Engineer: What surface does this nanobody cover on its target, a DUF934 domain-containing protein from Paracoccaceae?

Target: MPTLRDINGILEDAWTRLDEGADAPAGPAIYPFPGDVAGNDPALIGIHVSNDVDPEAVVPMFERVSLISVAFPAFTDGRGFSIARRLRALGYTGRLRAAGPVIADQFRYLLECGFDEVEVPDALAARQPQEQWARAADEVTLSYQRGYAGRSNILEARRAARDV

Starting binder: QVQLQESGGGLVQAGGSLRLSCAASGSTSIFIWMDWDRQAPGKQRELVATIDSDGFTTYADSVKGRFTISRDNAKNTVYLQMNSLKPEDTAVYYCNAFESISPGGMEKYWGQGTQVTVSS

Here is the predicted structure of the unmutated complex.
């Protein structure tokens, strides 16, 4: 079972990832993209996109979803970083998840590209203690630049929360 | 060892143009993306323009329509054409590059910077 984490640590994952053709649950679900999604409440709808998706093809979903999950088939595959940057540049402001065998050393780059959270297979997550992930998050040394990752990513939200 | 070297900065009057170059050495791979950032005195570093390996470009709102990023993959070089320069564009401009390499992960490389000064 995968481990979900953001900059604050491990999260309980309320989302159910669906295989193609699976019945939609009552709660929040992540649908394969491209494909039909059930219902029209964005709070209950997420999509999972491949690391070779055309990000412009995802734009029509921006107002229909509250979560986009981007595939990382291997930690050496960097295409998901570029997908994230392009989705944010195209105006996506919802939650953005990296899903796959990423490693703690990549976490700062994932956050800088606009990801809010990572979903890592449990076997790999078990080999990377929370301190490694926390250290990587603290190594975000570039000032968050407006217009680079959008206003609603987790870094921007944390800065806004501190100002209140 | 990858190194990035910026060039083309200088002093220019408002309304003028400059072309920055950033040459990468020590790598034979195509970078996932290459960026120009800038930092004015007392301000945070900000993204100016980016170009990814597919040629997709993104610009800061403050430079859209005036700046154009391009790359020459054969030379491992990225360019920033800066037109209609304003005093507000005065900054040190840095290039950076991101590559997916080696079994250990990702690397981000930074150049040393080149000064651009726009006089009114």
């Amino acid at each position: 079972m995968p481990t979900l984490r953001d900059i604050n640590g491990i999260l309980e994952d309320a989302w159910t990832r669906l295989d193609e053709g699976a019945d939609a649950p009552a709660g929040p679900a992540i649908y394969p993209f491209p494909g039909d999604v059930a219902g029209n409440d964005p709070a209950l709808i997420g999509i999972h996109v491949s690391n070779d998706v055309d990000p412009e093809a995802v734009v029509p979903m921006f107002e229909r979803v509250s979560l986009i999950s981007v595939a990382f088939p291997a930690f050496t595959d960097g295409r998901g970083f570029s997908i994230a940057r392009r989705l944010r540049a195209l105006g996506y402001t919802g939650r953005l998840r990296a899903a796959g065998p990423v490693i703690a050393d990549q976490f700062r780059y994932l956050l800088e590209c606009g990801f809010d959270e990572v979903e890592v297979p449990d076997a790999l997550a078990a080999r990377q203690p929370q301190e490694q992930w926390a250290r990587a998050a603290d190594e975000v040394t570039l000032s968050y630049q407006r217009g680079y990752a959008g206003r609603s990513n987790i870094l921007e939200a944390r800065r806004a929360a501190r100002d209140v | 060892q990858v190194q990035l070297q910026e060039s083309g900065g200088g002093l220019v009057q408002a309304g003028g143009s400059l072309r920055l170059s950033c040459a990468a050495s020590g790598s034979t791979s195509i970078f996932i993306w290459m960026d120009w950032d800038r930092q004015a005195p007392g301000k945070q570093r900000e993204l100016v323009a980016t170009i990814d390996s597919d040629g997709f470009t993104t610009y800061a709102d403050s430079v859209k329509g005036r700046f154009t990023i391009s790359r020459d993959n054969a030379k491992n070089t990225v360019y920033l054409q800066m037109n209609s320069l304003k005093p507000e564009d005065t900054a040190v401009y840095y290039c950076n590059a991101f590559e997916s390499i080696s079994p250990g992960g990702m690397e981000k490389y930074w150049g040393q910077g080149t000064q651009v000064t726009v006089s009114s």

Analyst: It covers a helical patch with exposed F81 and Y109, charged R85 and R86, and an adjoining loop around T76. The binder's W33, F98 and M106 meet F81, while its D35, D52 and D54 form salt bridges with the arginines. Numbering is sequential along each chain. All structures and binding effects here are computed, not measured.

Engineer: What does F to Y at position 56 do to affinity?

Analyst: Nothing meaningful; predicted affinity holds steady. Either CDR2 ring rests against target R86, and the hydroxyl finds no evident partner. F56 stays.

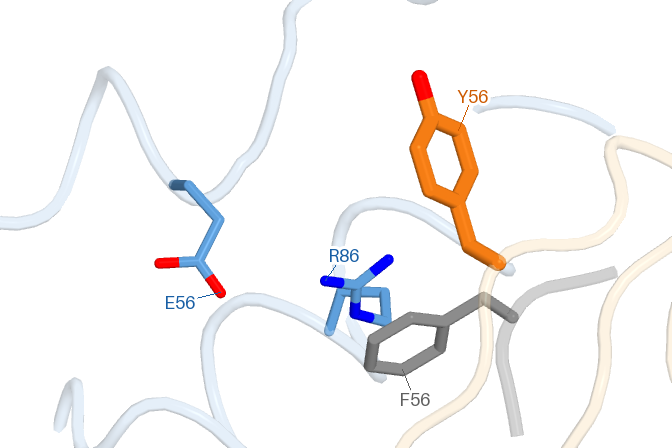
F to Y at position 56 near target E56 and R86, with the old side chain gray, the new orange and target residues blue. In every panel, a dashed line is a polar contact in that particular model; the discussion ignores those that don't recur across predictions.

Engineer: Would I to L at 32, S to M at 100 and P to T at 103 change binding?

Analyst: Yes, this mutant is predicted to bind more strongly and becomes the incumbent. In CDR3, M100 trades serine's hydrogen bond to the target T76 backbone for contact along T76, D77 and G78. Binder L32 loosens against target G78, and position 103 still grazes target F75. The pose shifts, with binder G104 gaining a backbone hydrogen bond to target Q106 and binder K108 losing its packing against Y109. Methionine's reach may help, but no edit is isolated.

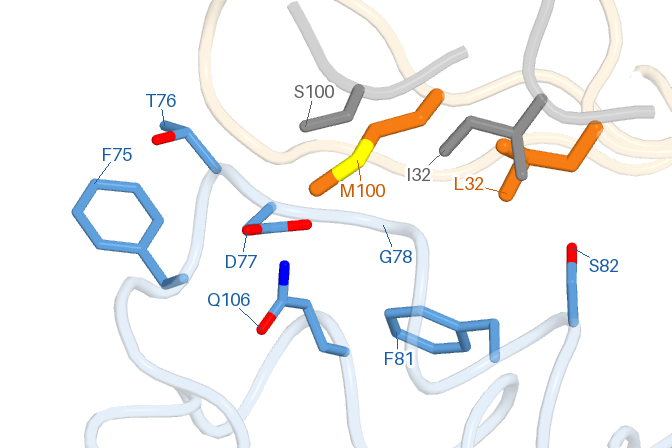
S to M at 100 and I to L at 32, with target T76, D77, G78 and S82.

Engineer: Do L to N at 32, D to T at 52 and M to L at 106 weaken the interaction?

Analyst: Yes, greatly, in the prediction, which yields no reliable placement. The incumbent's L32 and D52 only brush the target, but its M106 lies against target F81, Q106 and Y109. Branched leucine may fit there poorly, though the blame could be shared.

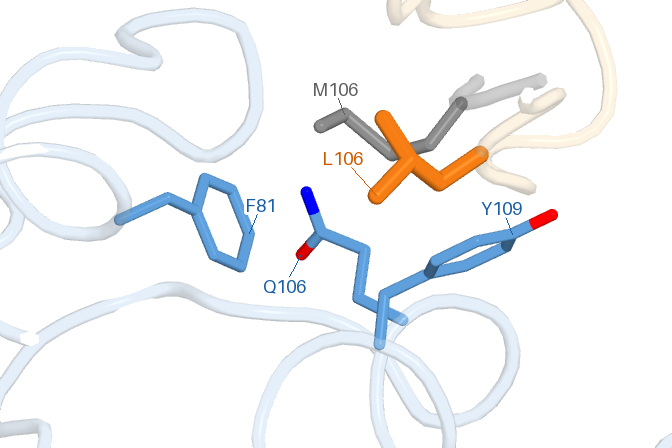
M to L at 106, with target F81, Q106 and Y109.

Engineer: What do L to I at 32, F to L at 98 and M to S at 100 do?

Analyst: They lower predicted affinity, so the incumbent stays. Binder I32 and S100 resume their original contacts, and L98 meets target Y109 as phenylalanine does. The pose shifts and binder K108 regains Y109, but methionine's loop coverage and the G104 hydrogen bond disappear, plausibly explaining the loss.

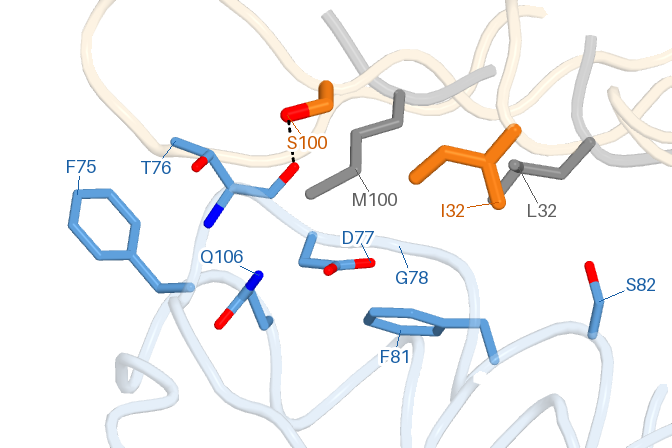
M to S at 100 and L to I at 32, with target T76, D77, G78 and Q106.

Engineer: Would L to F at 32 with T to D at 103 bind any differently?

Analyst: Yes, more weakly, as modelled, and both are dropped. Binder F32 settles against target G78, D103 still skims F75, and K108 gains packing and a backbone hydrogen bond with target Y109. These contacts don't explain the decline.

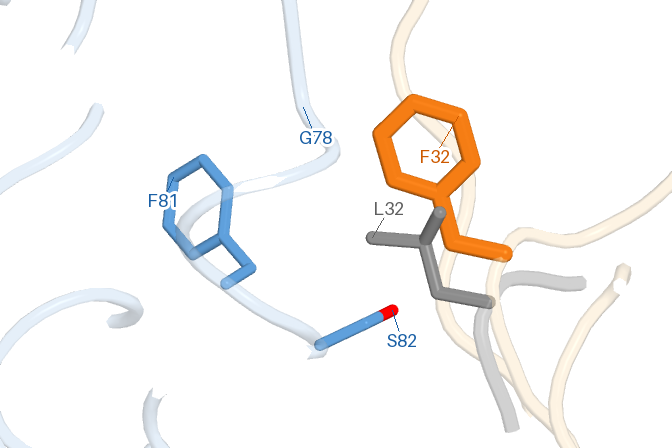
L to F at 32, with target G78, F81 and S82.

Engineer: Do D to A at 52, F to D at 98 and S to A at 102 weaken the interaction?

Analyst: Yes, the predicted loss is severe, with no dependable pose. The incumbent's D52 and S102 are peripheral, whereas its F98 sits against target Y109. Burying a charge beside that ring is the likeliest cost.

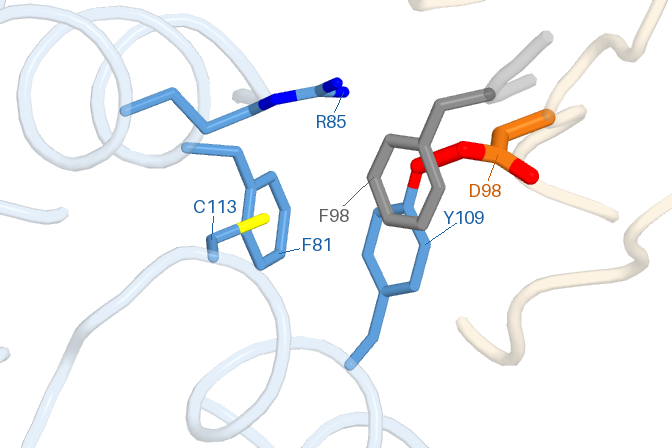
F to D at 98, with target F81, Y109 and C113.

Engineer: What do L to F at 32, D to P at 35 and D to E at 52 do?

Analyst: They sharply lower predicted affinity and leave the pose uncertain. Proline cannot keep binder D35's salt bridge to target R85 and may distort the backbone. Longer side chains at lightly engaged binder positions 32 and 52 could contribute too.

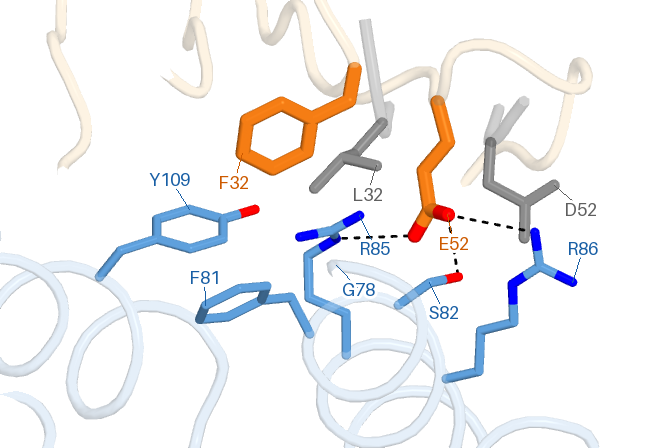
D to E at 52 and L to F at 32, with target G78, S82 and R86.

Engineer: Would F to L at 98, M to R at 100 and I to L at 101 alter binding?

Analyst: Yes, weaker binding is expected, without a trustworthy pose, so none is kept. Binder F98 meets target Y109, and I101 has no stable partner. Arginine brings charge where M100 lies snugly along the target loop, which may be the trouble.

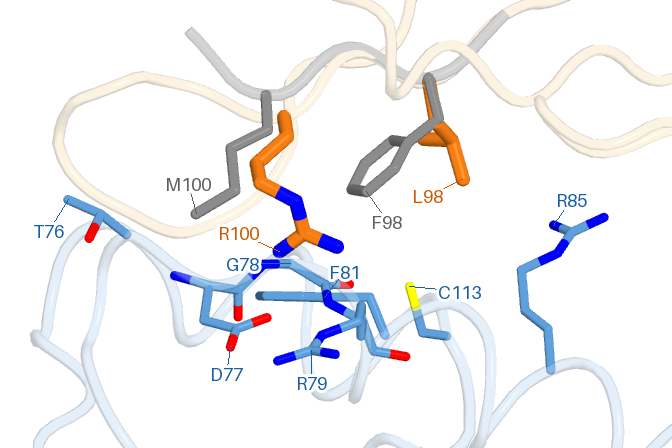
M to R at 100 and F to L at 98, overlaid on the earlier pose, with target T76, D77, G78 and F81.

Engineer: Does F to L at 98 alone weaken the interaction?

Analyst: No, the predicted interaction tightens, making this the incumbent. Leucine keeps target Y109, and in a shifted pose binder L32 reaches F81 while K108 regains Y109. A smaller hydrophobic side chain may let its neighbors settle. The earlier losses involving L98 therefore probably reflect the accompanying edits.

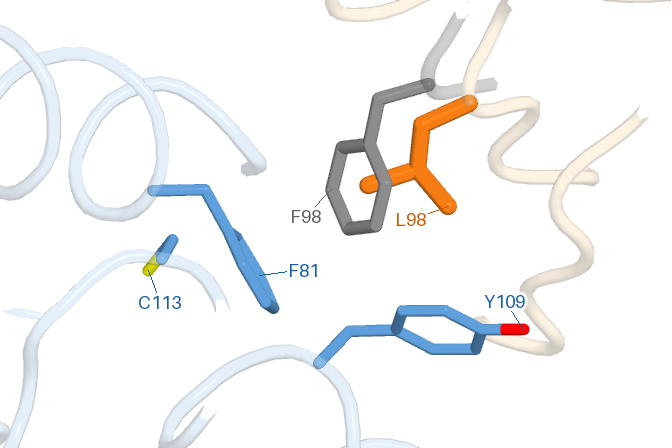
F to L at 98, with target F81, Y109 and C113.

Engineer: What do W to K at 33, D to Y at 52 and M to L at 100 do?

Analyst: Predicted affinity drops steeply, and no convincing pose emerges. Lysine replaces a ring lying against target F81, R85 and C113, and may repel R85. Binder position 52 also gains bulk beside target S82, and position 100 loses reach along the loop, so the cause is unresolved.

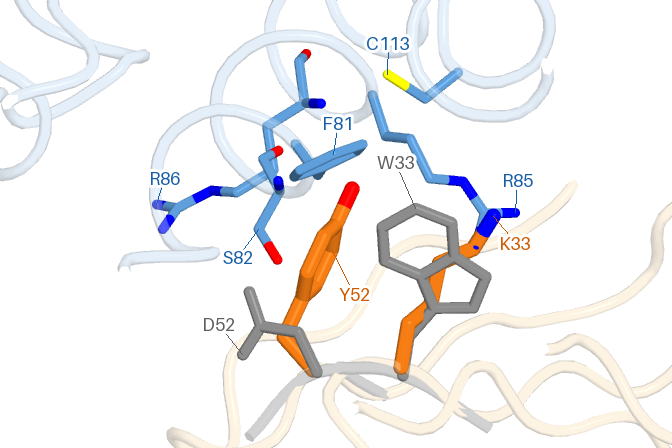
D to Y at 52 and W to K at 33, overlaid on the earlier pose, with target F81, S82, R85 and R86.

Engineer: Would W to F at 33 with T to G at 103 change binding?

Analyst: Yes, stronger binding is predicted, and both carry forward. The pose shifts, and CDR1's F33 keeps target F81, R85 and C113 while adding S82. Binder position 103 remains at the fringe of target F75, T76 and I103. The compact ring may nestle better, or glycine may relax CDR3.

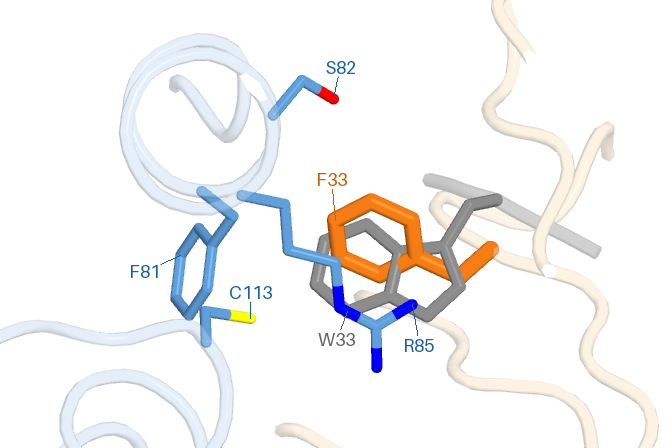
W to F at 33, with target F81, S82, R85 and C113.

Engineer: Does T to I at 28 weaken the interaction?

Analyst: No, the modelled interaction is essentially unaffected. The pose moves, but neither CDR1 side chain makes lasting target contact. The incumbent stands.

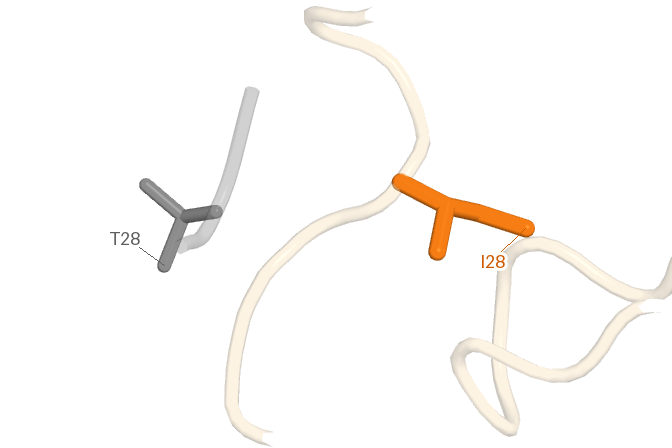
T to I at 28, with the old binder overlaid on the new pose and no target residue close enough to draw.

Engineer: What do D to I at 52, M to V at 100 and G to Q at 104 do?

Analyst: They greatly lower predicted affinity, leaving the placement unclear. Binder position 52 loses its charge beside target S82. Valine is probably too short to span target T76 to F81 as M100 does, and replacing binder G104 may strain the backbone that bonds to Q106.

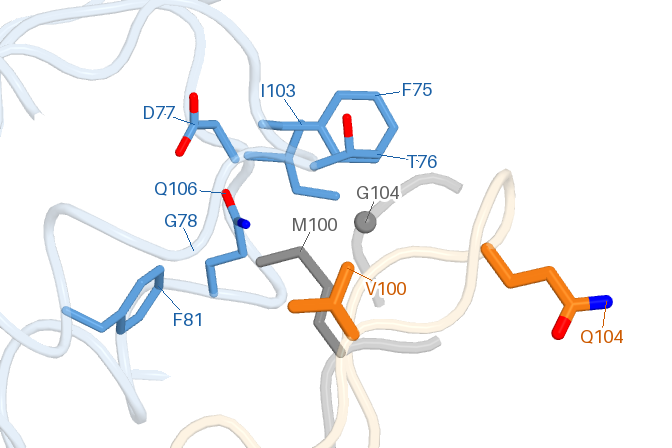
M to V at 100 and G to Q at 104, with target T76, G78, F81 and Q106.

Engineer: Would L to F at 32, F to N at 33 and G to S at 104 bind differently?

Analyst: Yes, far more weakly by prediction, with no credible pose. Small, polar asparagine probably cannot replace the binder's ring against target F81 and C113. Crowding near target G78, or a stiffer backbone near Q106, may add to the cost.

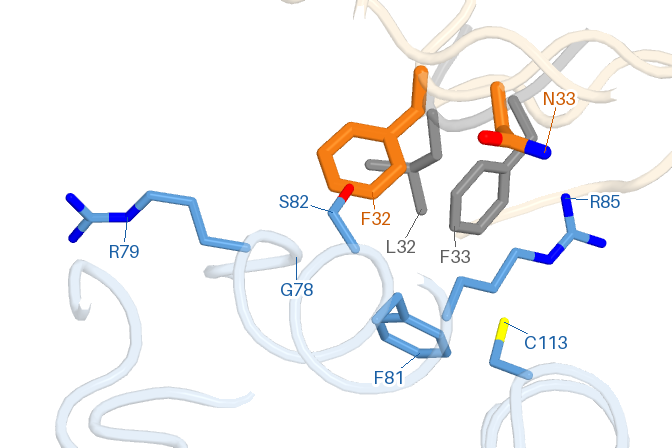
L to F at 32 and F to N at 33, overlaid on the earlier pose, with target G78, F81, R85 and C113.

Engineer: Does I to S at 30 weaken the interaction?

Analyst: No, predicted binding is about the same. This CDR1 position has no regular target partner either way, and the incumbent remains.

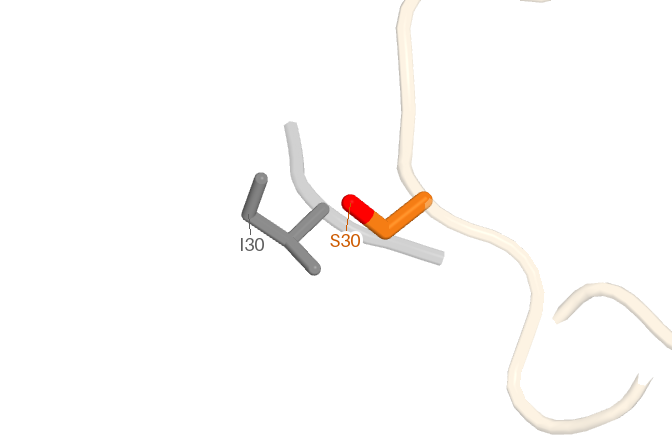
I to S at 30, with no target residue close enough to draw.

Engineer: What do T to I at 28, I to S at 30 and T to Y at 50 do?

Analyst: They raise predicted affinity, and this mutant becomes the incumbent. CDR2's Y50 exchanges threonine's hydrogen bond to target R85 for packing against it, and aromatic rings suit arginine's flat, charged end. The other edits make no steady contact and are each neutral alone, so tyrosine is probably responsible.

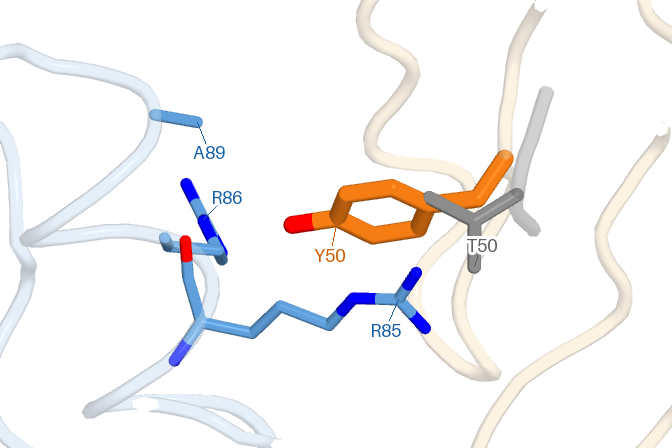
T to Y at 50, with target R85, R86 and A89.

Engineer: Which design comes out best?

Analyst: That last mutant, predicted to bind far better than the start, with a confidently modelled interface: QVQLQESGGGLVQAGGSLRLSCAASGSISSFLFMDWDRQAPGKQRELVAYIDSDGFTTYADSVKGRFTISRDNAKNTVYLQMNSLKPEDTAVYYCNALEMISGGGMEKYWGQGTQVTVSS

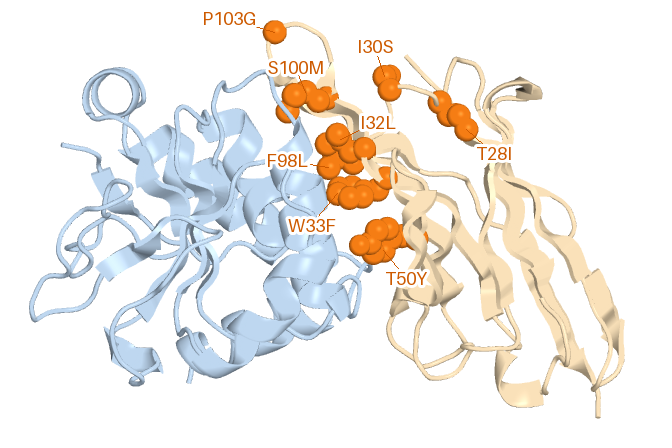
The final complex, target pale blue and binder pale orange, with side chains that differ from the start as orange spheres.

Engineer: What does this target want from a binder?

Analyst: The predictions favor moderately sized hydrophobic side chains around target F81 and Y109: binder L32, F33, L98 and M106, with K108 also against Y109. They favor long, flexible M100 along the target loop, and G104 bonding to Q106 through its backbone. Target R85 suits the acidic D35 together with aromatic Y50, while binder position 56 takes either tested ring against R86.

They argue against charged or small polar residues at binder positions 33 and 98, shorter or charged ones at 100, phenylalanine at 32, and replacing D35, D52, G104 or M106. Those warnings all come from combined edits, so each is tentative.